# A helical minibinder on the wheat beta-adaptin appendage

The binder covered a surface where a short helix lies beside a beta sheet, with aromatic side chains in the middle and charged ones along the edge. This surface belongs to a wheat (Triticum) protein containing a beta-adaptin appendage C-terminal subdomain. All structures and outcomes described here were predicted by computation, and none was measured.

Target sequence: MILGNGVPDAPAPPPPLDSRPVLDPRDFQNKWSQLALSVSQECSLTPQGAASLMNPQSLIRHMQSNYIQCVASGSQPPNCKFFFYGQKPGAADFYLVECTVNTASPKAKLKIKADDGATAEAFCTLFQSVLSEFGLS

Starting binder, 64 residues: SALEKFRKEIKEAAKKTKDLNEAEKVLYSYLIALRGREDFDKYANIIFEVMDIAEEKFEEEERR

Co-folded model of the target and the binder:
Amino acid sequence: MILGNGVPDAPAPPPPLDSRPVLDPRDFQNKWSQLALSVSQECSLTPQGAASLMNPQSLIRHMQSNYIQCVASGSQPPNCKFFFYGQKPGAADFYLVECTVNTASPKAKLKIKADDGATAEAFCTLFQSVLSEFGLS
Amino acid sequence: SALEKFRKEIKEAAKKTKDLNEAEKVLYSYLIALRGREDFDKYANIIFEVMDIAEEKFEEEERR
Repeated sequence: MILGNGVPDAPAPPPPLDSRPVLDPRDFQNKWSQLALSVSQECSLTPQGAASLMNPQSLIRHMQSNYIQCVASGSQPPNCKFFFYGQKPGAADFYLVECTVNTASPKAKLKIKADDGATAEAFCTLFQSVLSEFGLS
Repeated sequence: SALEKFRKEIKEAAKKTKDLNEAEKVLYSYLIALRGREDFDKYANIIFEVMDIAEEKFEEEERR
């Protein structure tokens, strides 16, 4: 534990309910190094769309239905940040996405790490489709 | 407090990185390590705050 209280780590957790593996930090750092391509994108949002995304659960549920798991989200107005990871169906490759929604601008910013451009482009298309349900401007 | 000790640790870890890519790798590995904790949301917020600081730092260095 990073808090260092001297207690042994908990026993191994049971298998996760979904099909995605539980990442451990060492595996994460290795996979981060493998994802050499970094792509950025911005999407303008309606004020209502941005406000809806300050409650992170709506975006998280939409991404989950597309096999993209939210690792963490944090809401600190005017921002809400999300960190997603996803794996293409039927493939070993995966990608990592940082998303920041800002209600003052209003907009969503994406940063995508992937191992190829087709994977990054597919995610950009998916993400724009999801955001359109909240209100693009 | 434990959150303030963590905040100091995360700030120190970020200071040791050479670029934004390293900072992201280090800081997000803490997110992975802390998943499942009862108080995870509080730790995640600290990590995101320090990430914002790192982004500003490295963007300023690029403008030099």

A script chose the substitutions, and each round was compared with the working design, the best one so far.

## Around the target's aromatic patch

Round 1 tried F6Y/N21D. Binder Phe6 had no steady target contact, while Asn21 lay against target Trp32 and hydrogen-bonded to it and to Lys113. The calculation strongly disfavored the pair and found no reliable binding pose. Aspartate lacks asparagine's side-chain hydrogen-bond donor, a possible cause that this round did not isolate.

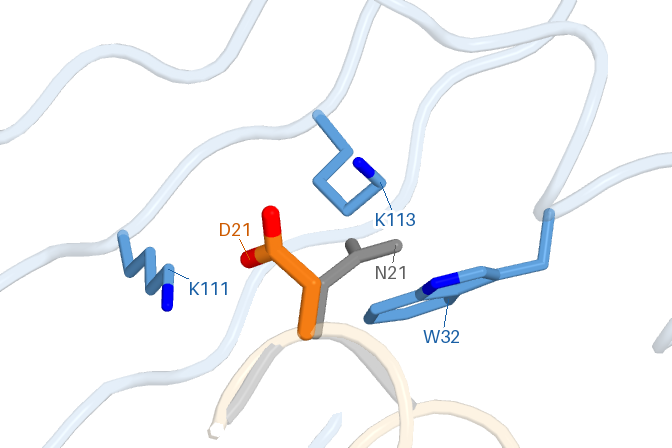
N21D overlaid on the earlier pose, with the old side chain gray, the new one orange, and target Trp32, Lys111 and Lys113 blue. The close-ups each come from a single predicted structure, whose polar contacts are dashed; the text goes by what most predictions agree on, which may be fewer bonds.

Round 2 made Y28N in the binder's second helix. Tyr28 sat among target Phe28, Trp32 and Phe83 and hydrogen-bonded to Glu98. The substitution was expected to hurt badly. No convincing complex remained, probably because asparagine cannot fill the space between those rings.

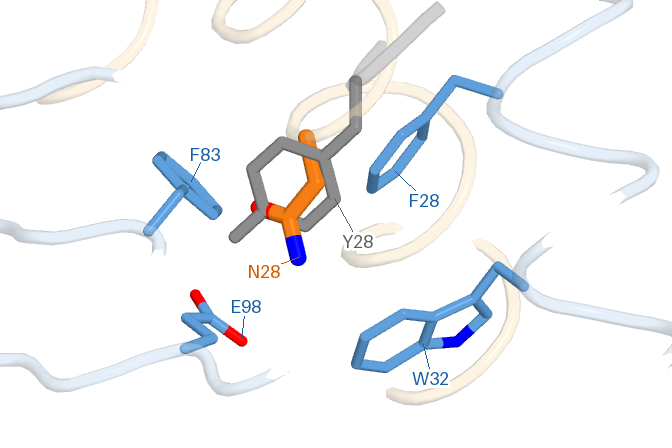
Y28N among target Phe28, Trp32, Phe83 and Glu98.

In round 3, K25E replaced a binder lysine that rested on target Gln29 and Trp32. It was heavily disfavored, leaving the binder's placement uncertain. Lysine's long, positively charged side chain may suit the face of a tryptophan better than a carboxylate does.

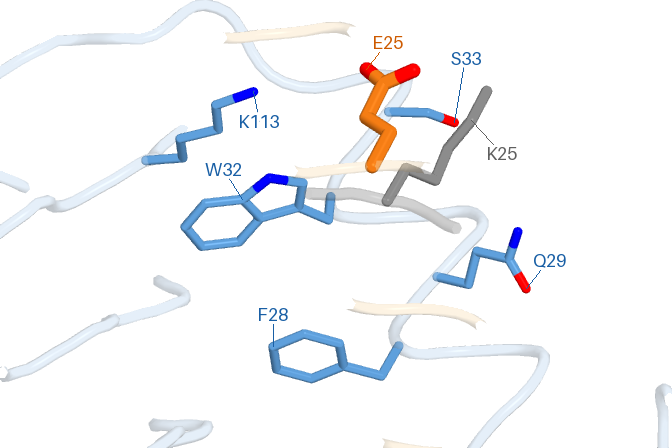
K25E beside target Phe28, Gln29 and Trp32.

Round 4, K25E/F48M, repeated that substitution and also changed binder Phe48, which covered target Ala72, Ser73, Gly74 and Lys81. This too was expected to hurt greatly, and it gave no dependable pose. Since K25E had done as much alone, methionine's effect could not be judged.

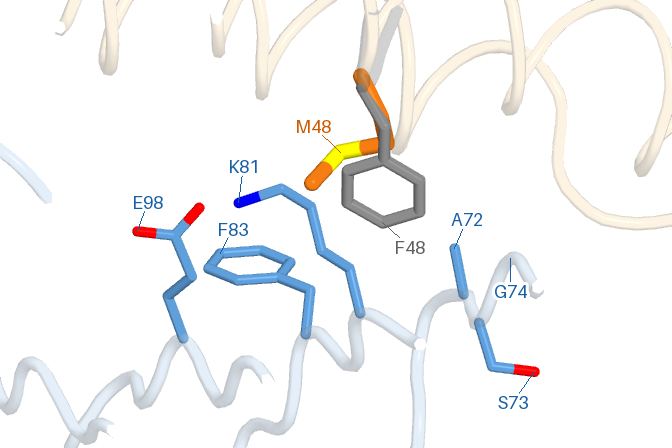
F48M on the earlier pose, near target Ala72, Ser73, Gly74 and Lys81.

Round 5 brought F6I/E55V. Binder Phe6 lacked a steady partner, and Glu55 lay near the like charge of target Glu98. The calculation disfavored the pair by a wide margin and could not settle on a pose. Removing a repulsion would ordinarily be useful, so the contacts did not explain this.

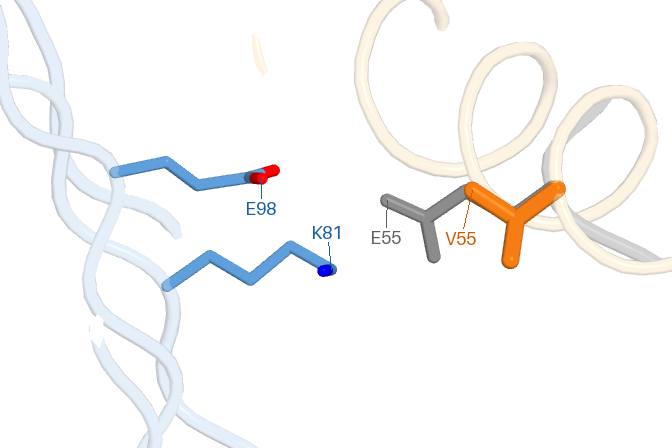
E55V on the earlier pose, with target Lys81 and Glu98.

Round 6, Y28Q/Y43D, changed binder Tyr28 in the aromatic patch and Tyr43, which had no consistent target contact. The variant was strongly disfavored and could not be placed reliably. Losing the Tyr28 ring would fit round 2, although Asp43 may have contributed.

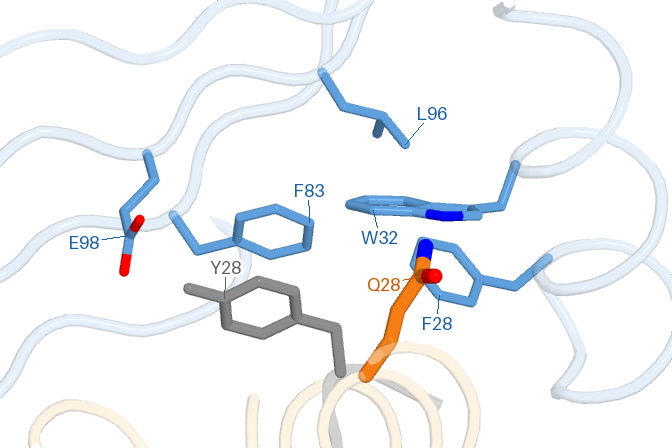
Y28Q on the earlier pose, among target Phe28, Trp32, Phe83 and Glu98.

Round 7 tested L31W/I32V. Binder Leu31 touched target Ala72 and Phe83, and binder Ile32 nestled against target Leu23, Pro25, Phe28 and Val71. Together the substitutions were expected to hurt severely, and no clear pose emerged. Tryptophan may have crowded the sheet, or valine may have left a gap.

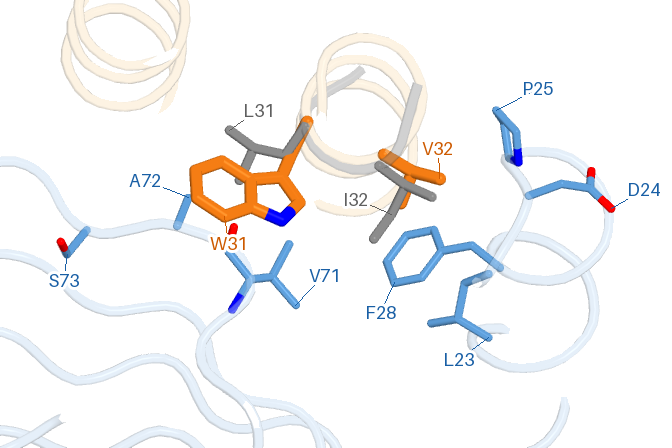
L31W/I32V on the earlier pose, near target Leu23, Pro25, Phe28, Val71 and Ala72.

## The binder's connecting loop and nearby helices

Round 8 introduced R37A/F40I. Binder Arg37 made no steady contact, while Phe40 leaned on target Ala72. The calculation favored the pair, which entered the working design. Ile40 still touched target Ala72, and Ala37 had no steady partner. The pose shifted: binder Asn45 met target Gly74, binder Leu31 and Phe48 left target Ala72, and binder Glu24 moved away from target Glu98. Reduced charge repulsion may have helped, but neither substitution could be credited alone.

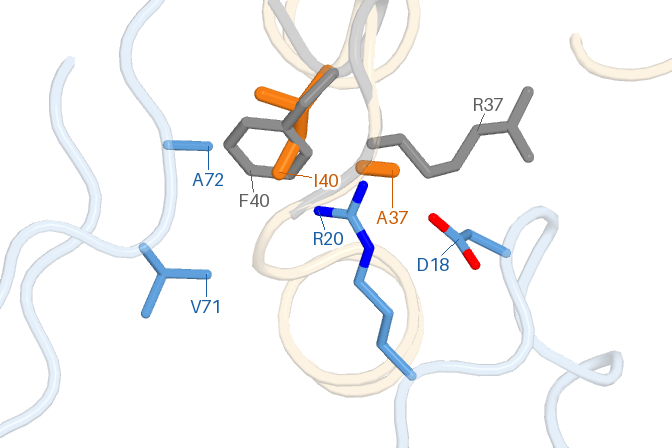
R37A/F40I with the old binder laid onto the new pose, near target Asp18, Arg20, Val71 and Ala72.

Round 9 made R35I, where the binder's loop touched target Val71. The substitution was expected to hurt considerably. With no trustworthy pose to inspect, one inference was that this position needs a flexible, polar side chain rather than a branched hydrocarbon.

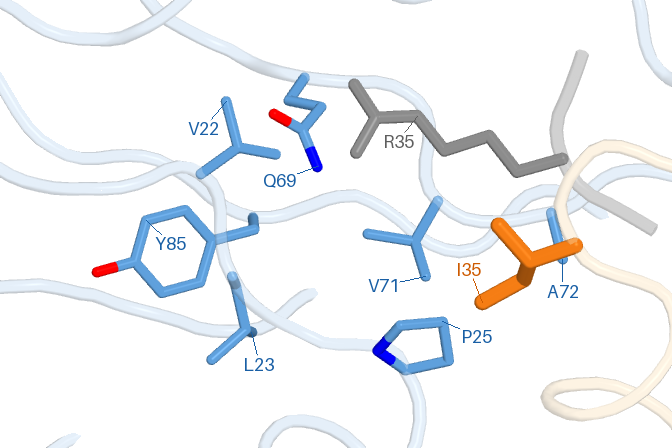
R35I near target Val22, Leu23, Gln69 and Val71.

Round 10 tried F6Y alone, at a first-helix position still without steady target contact. It was favored and carried forward. Tyr6 gained no steady partner, but the pose moved, taking binder Arg35 off target Val71 and bringing binder Asp52 near the like-charged target Glu98. These contacts did not explain the gain. The result cast suspicion on N21D in round 1, though the background had since changed.

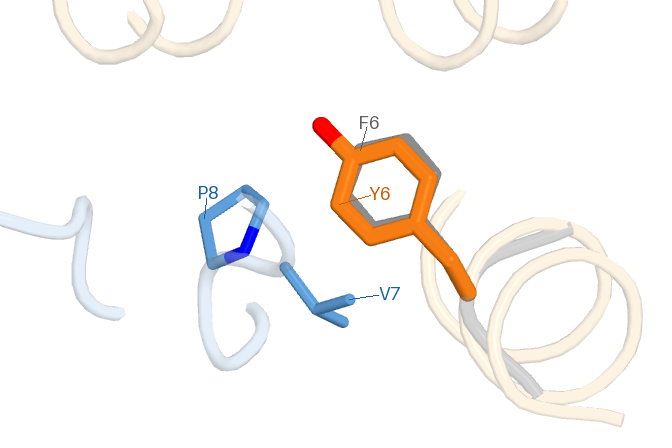
F6Y with the old binder laid onto the new pose, near target Val7 and Pro8.

Round 11 combined R35Q/N45Q. Binder Arg35 now only grazed target Pro16, Ser19, Arg20, Val22 and Gln69, whereas binder Asn45 lay on target Gly74 and hydrogen-bonded to the Ser75 backbone. The pair was sharply disfavored, with no dependable pose. An extra methylene at position 45 may have spoiled that hydrogen bond.

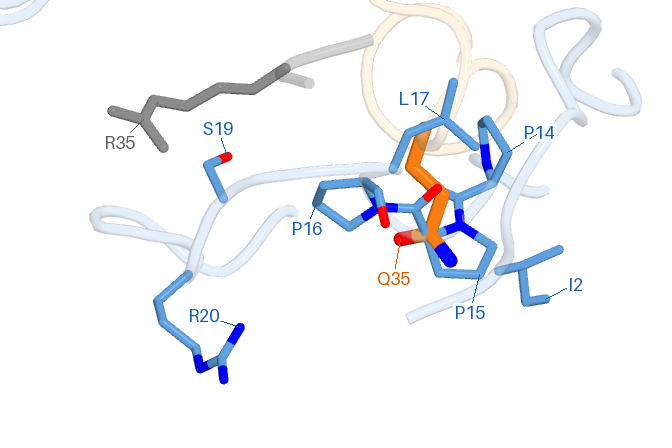
R35Q on the earlier pose, near target Pro16, Leu17, Ser19 and Arg20.

## The flanks of the interface

In round 12, K25F/D41E altered binder Lys25, still against target Gln29 and Trp32, and binder Asp41, which brushed target Ser73 and Gly74. The calculation strongly disfavored the variant and gave no clear complex. As with K25E, losing the lysine was a plausible cause, though not isolated here.

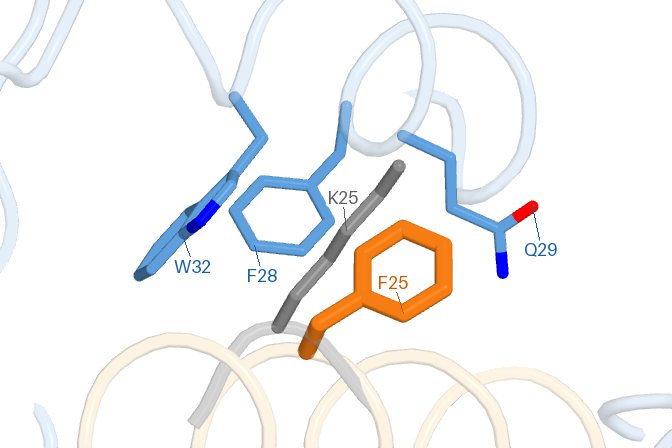
K25F on the earlier pose, beside target Phe28, Gln29 and Trp32.

Round 13 tested E38F/M51N. Binder Glu38 rested on target Leu17, and binder Met51 lightly touched target Glu98 and Lys111. These substitutions were expected to hurt greatly, and the pose became uncertain. Asparagine is a poor helix former and may have unsettled the third helix, but Phe38 could equally have been responsible.

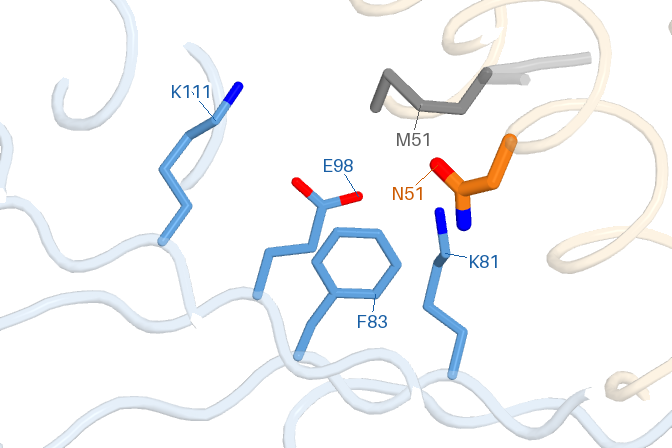
M51N near target Lys81, Phe83, Glu98 and Lys111.

Round 14 made E9Y/E55F. Binder Glu9 had no steady contact, while Glu55, though near target Glu98, now formed a salt bridge with target Lys111. The pair was heavily disfavored and yielded no reliable pose. Losing that bridge may have mattered, but round 5 preceded it, so a broader preference for a polar residue at position 55 would fit both rounds better.

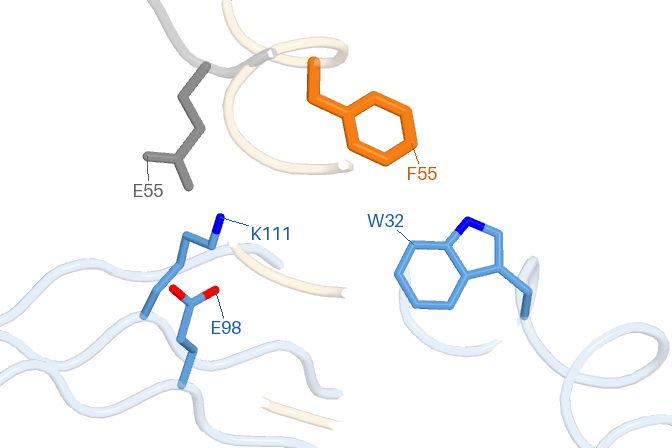
E55F on the earlier pose, with target Trp32, Glu98 and Lys111.

Round 15 tried V26I/R35Q. Binder Val26 had no steady contact, and Arg35 only skimmed the target around Arg20 and Val22. The pair was expected to help and joined the working design. Ile26 reached target Val7 and Pro8. Gln35 settled against target Pro21, Val22, Leu23 and Val71, hydrogen-bonding to the backbones of Val22 and Leu23. The added hydrophobic contact and the amide's backbone pairing could both have contributed. Gln35 was evidently tolerated here, making N45Q the likelier problem in round 11.

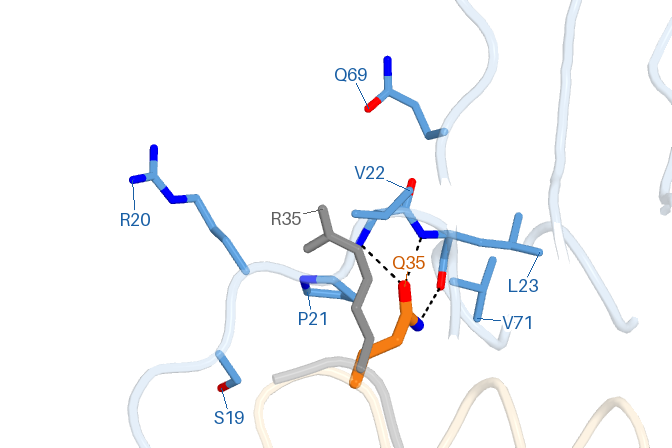
R35Q with target Pro21, Val22, Leu23 and Val71.

Round 16 combined K25F/Y30V. Binder Lys25 lay against target Phe28 and Trp32, and binder Tyr30 against target Ala10 and Pro11. The calculation strongly disfavored the pair and could not place the binder with confidence. Losing the lysine, or the tyrosine ring against proline, could have accounted for it.

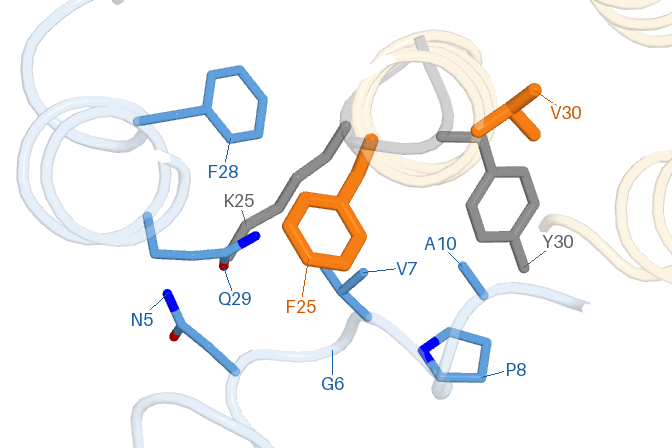
K25F/Y30V on the earlier pose, near target Pro8, Ala10, Phe28 and Gln29.

## The whole interface

The best design came from round 15 and carried F6Y/V26I/R35Q/R37A/F40I. It was strongly favored over the start, with a confidently predicted interface in which binder Tyr6 and Ala37 now touched target Pro11 and Pro14, respectively.

Final binder: SALEKYRKEIKEAAKKTKDLNEAEKILYSYLIALQGAEDIDKYANIIFEVMDIAEEKFEEEERR

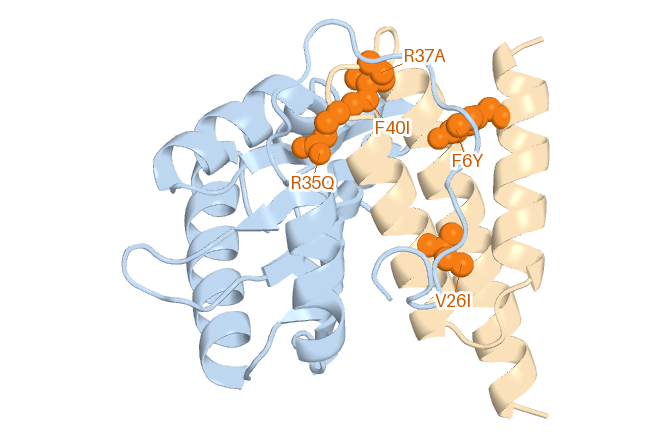
The final complex, with the target pale blue, the binder pale orange, and the substituted side chains as orange spheres.

The predictions favored a binder with Tyr28 in the target's aromatic patch, hydrogen-bonding to target Glu98, and with Lys25 along target Trp32. Less directly, they supported aliphatic Leu31 and Ile32 beside that core, neutral amides at binder positions 21 and 45, and a polar residue at 55. In the best model, binder Glu24, Asp52 and Glu55 paired with the target's lysines.

Toward the target's proline-rich loop, the favored binder offered Gln35 for backbone hydrogen bonds and Tyr6, Ile26 and Tyr30 for packing. The clearest things to avoid, each tested alone, were trading the binder's Tyr28 ring for a small amide, reversing the charge at position 25, and putting isoleucine at position 35.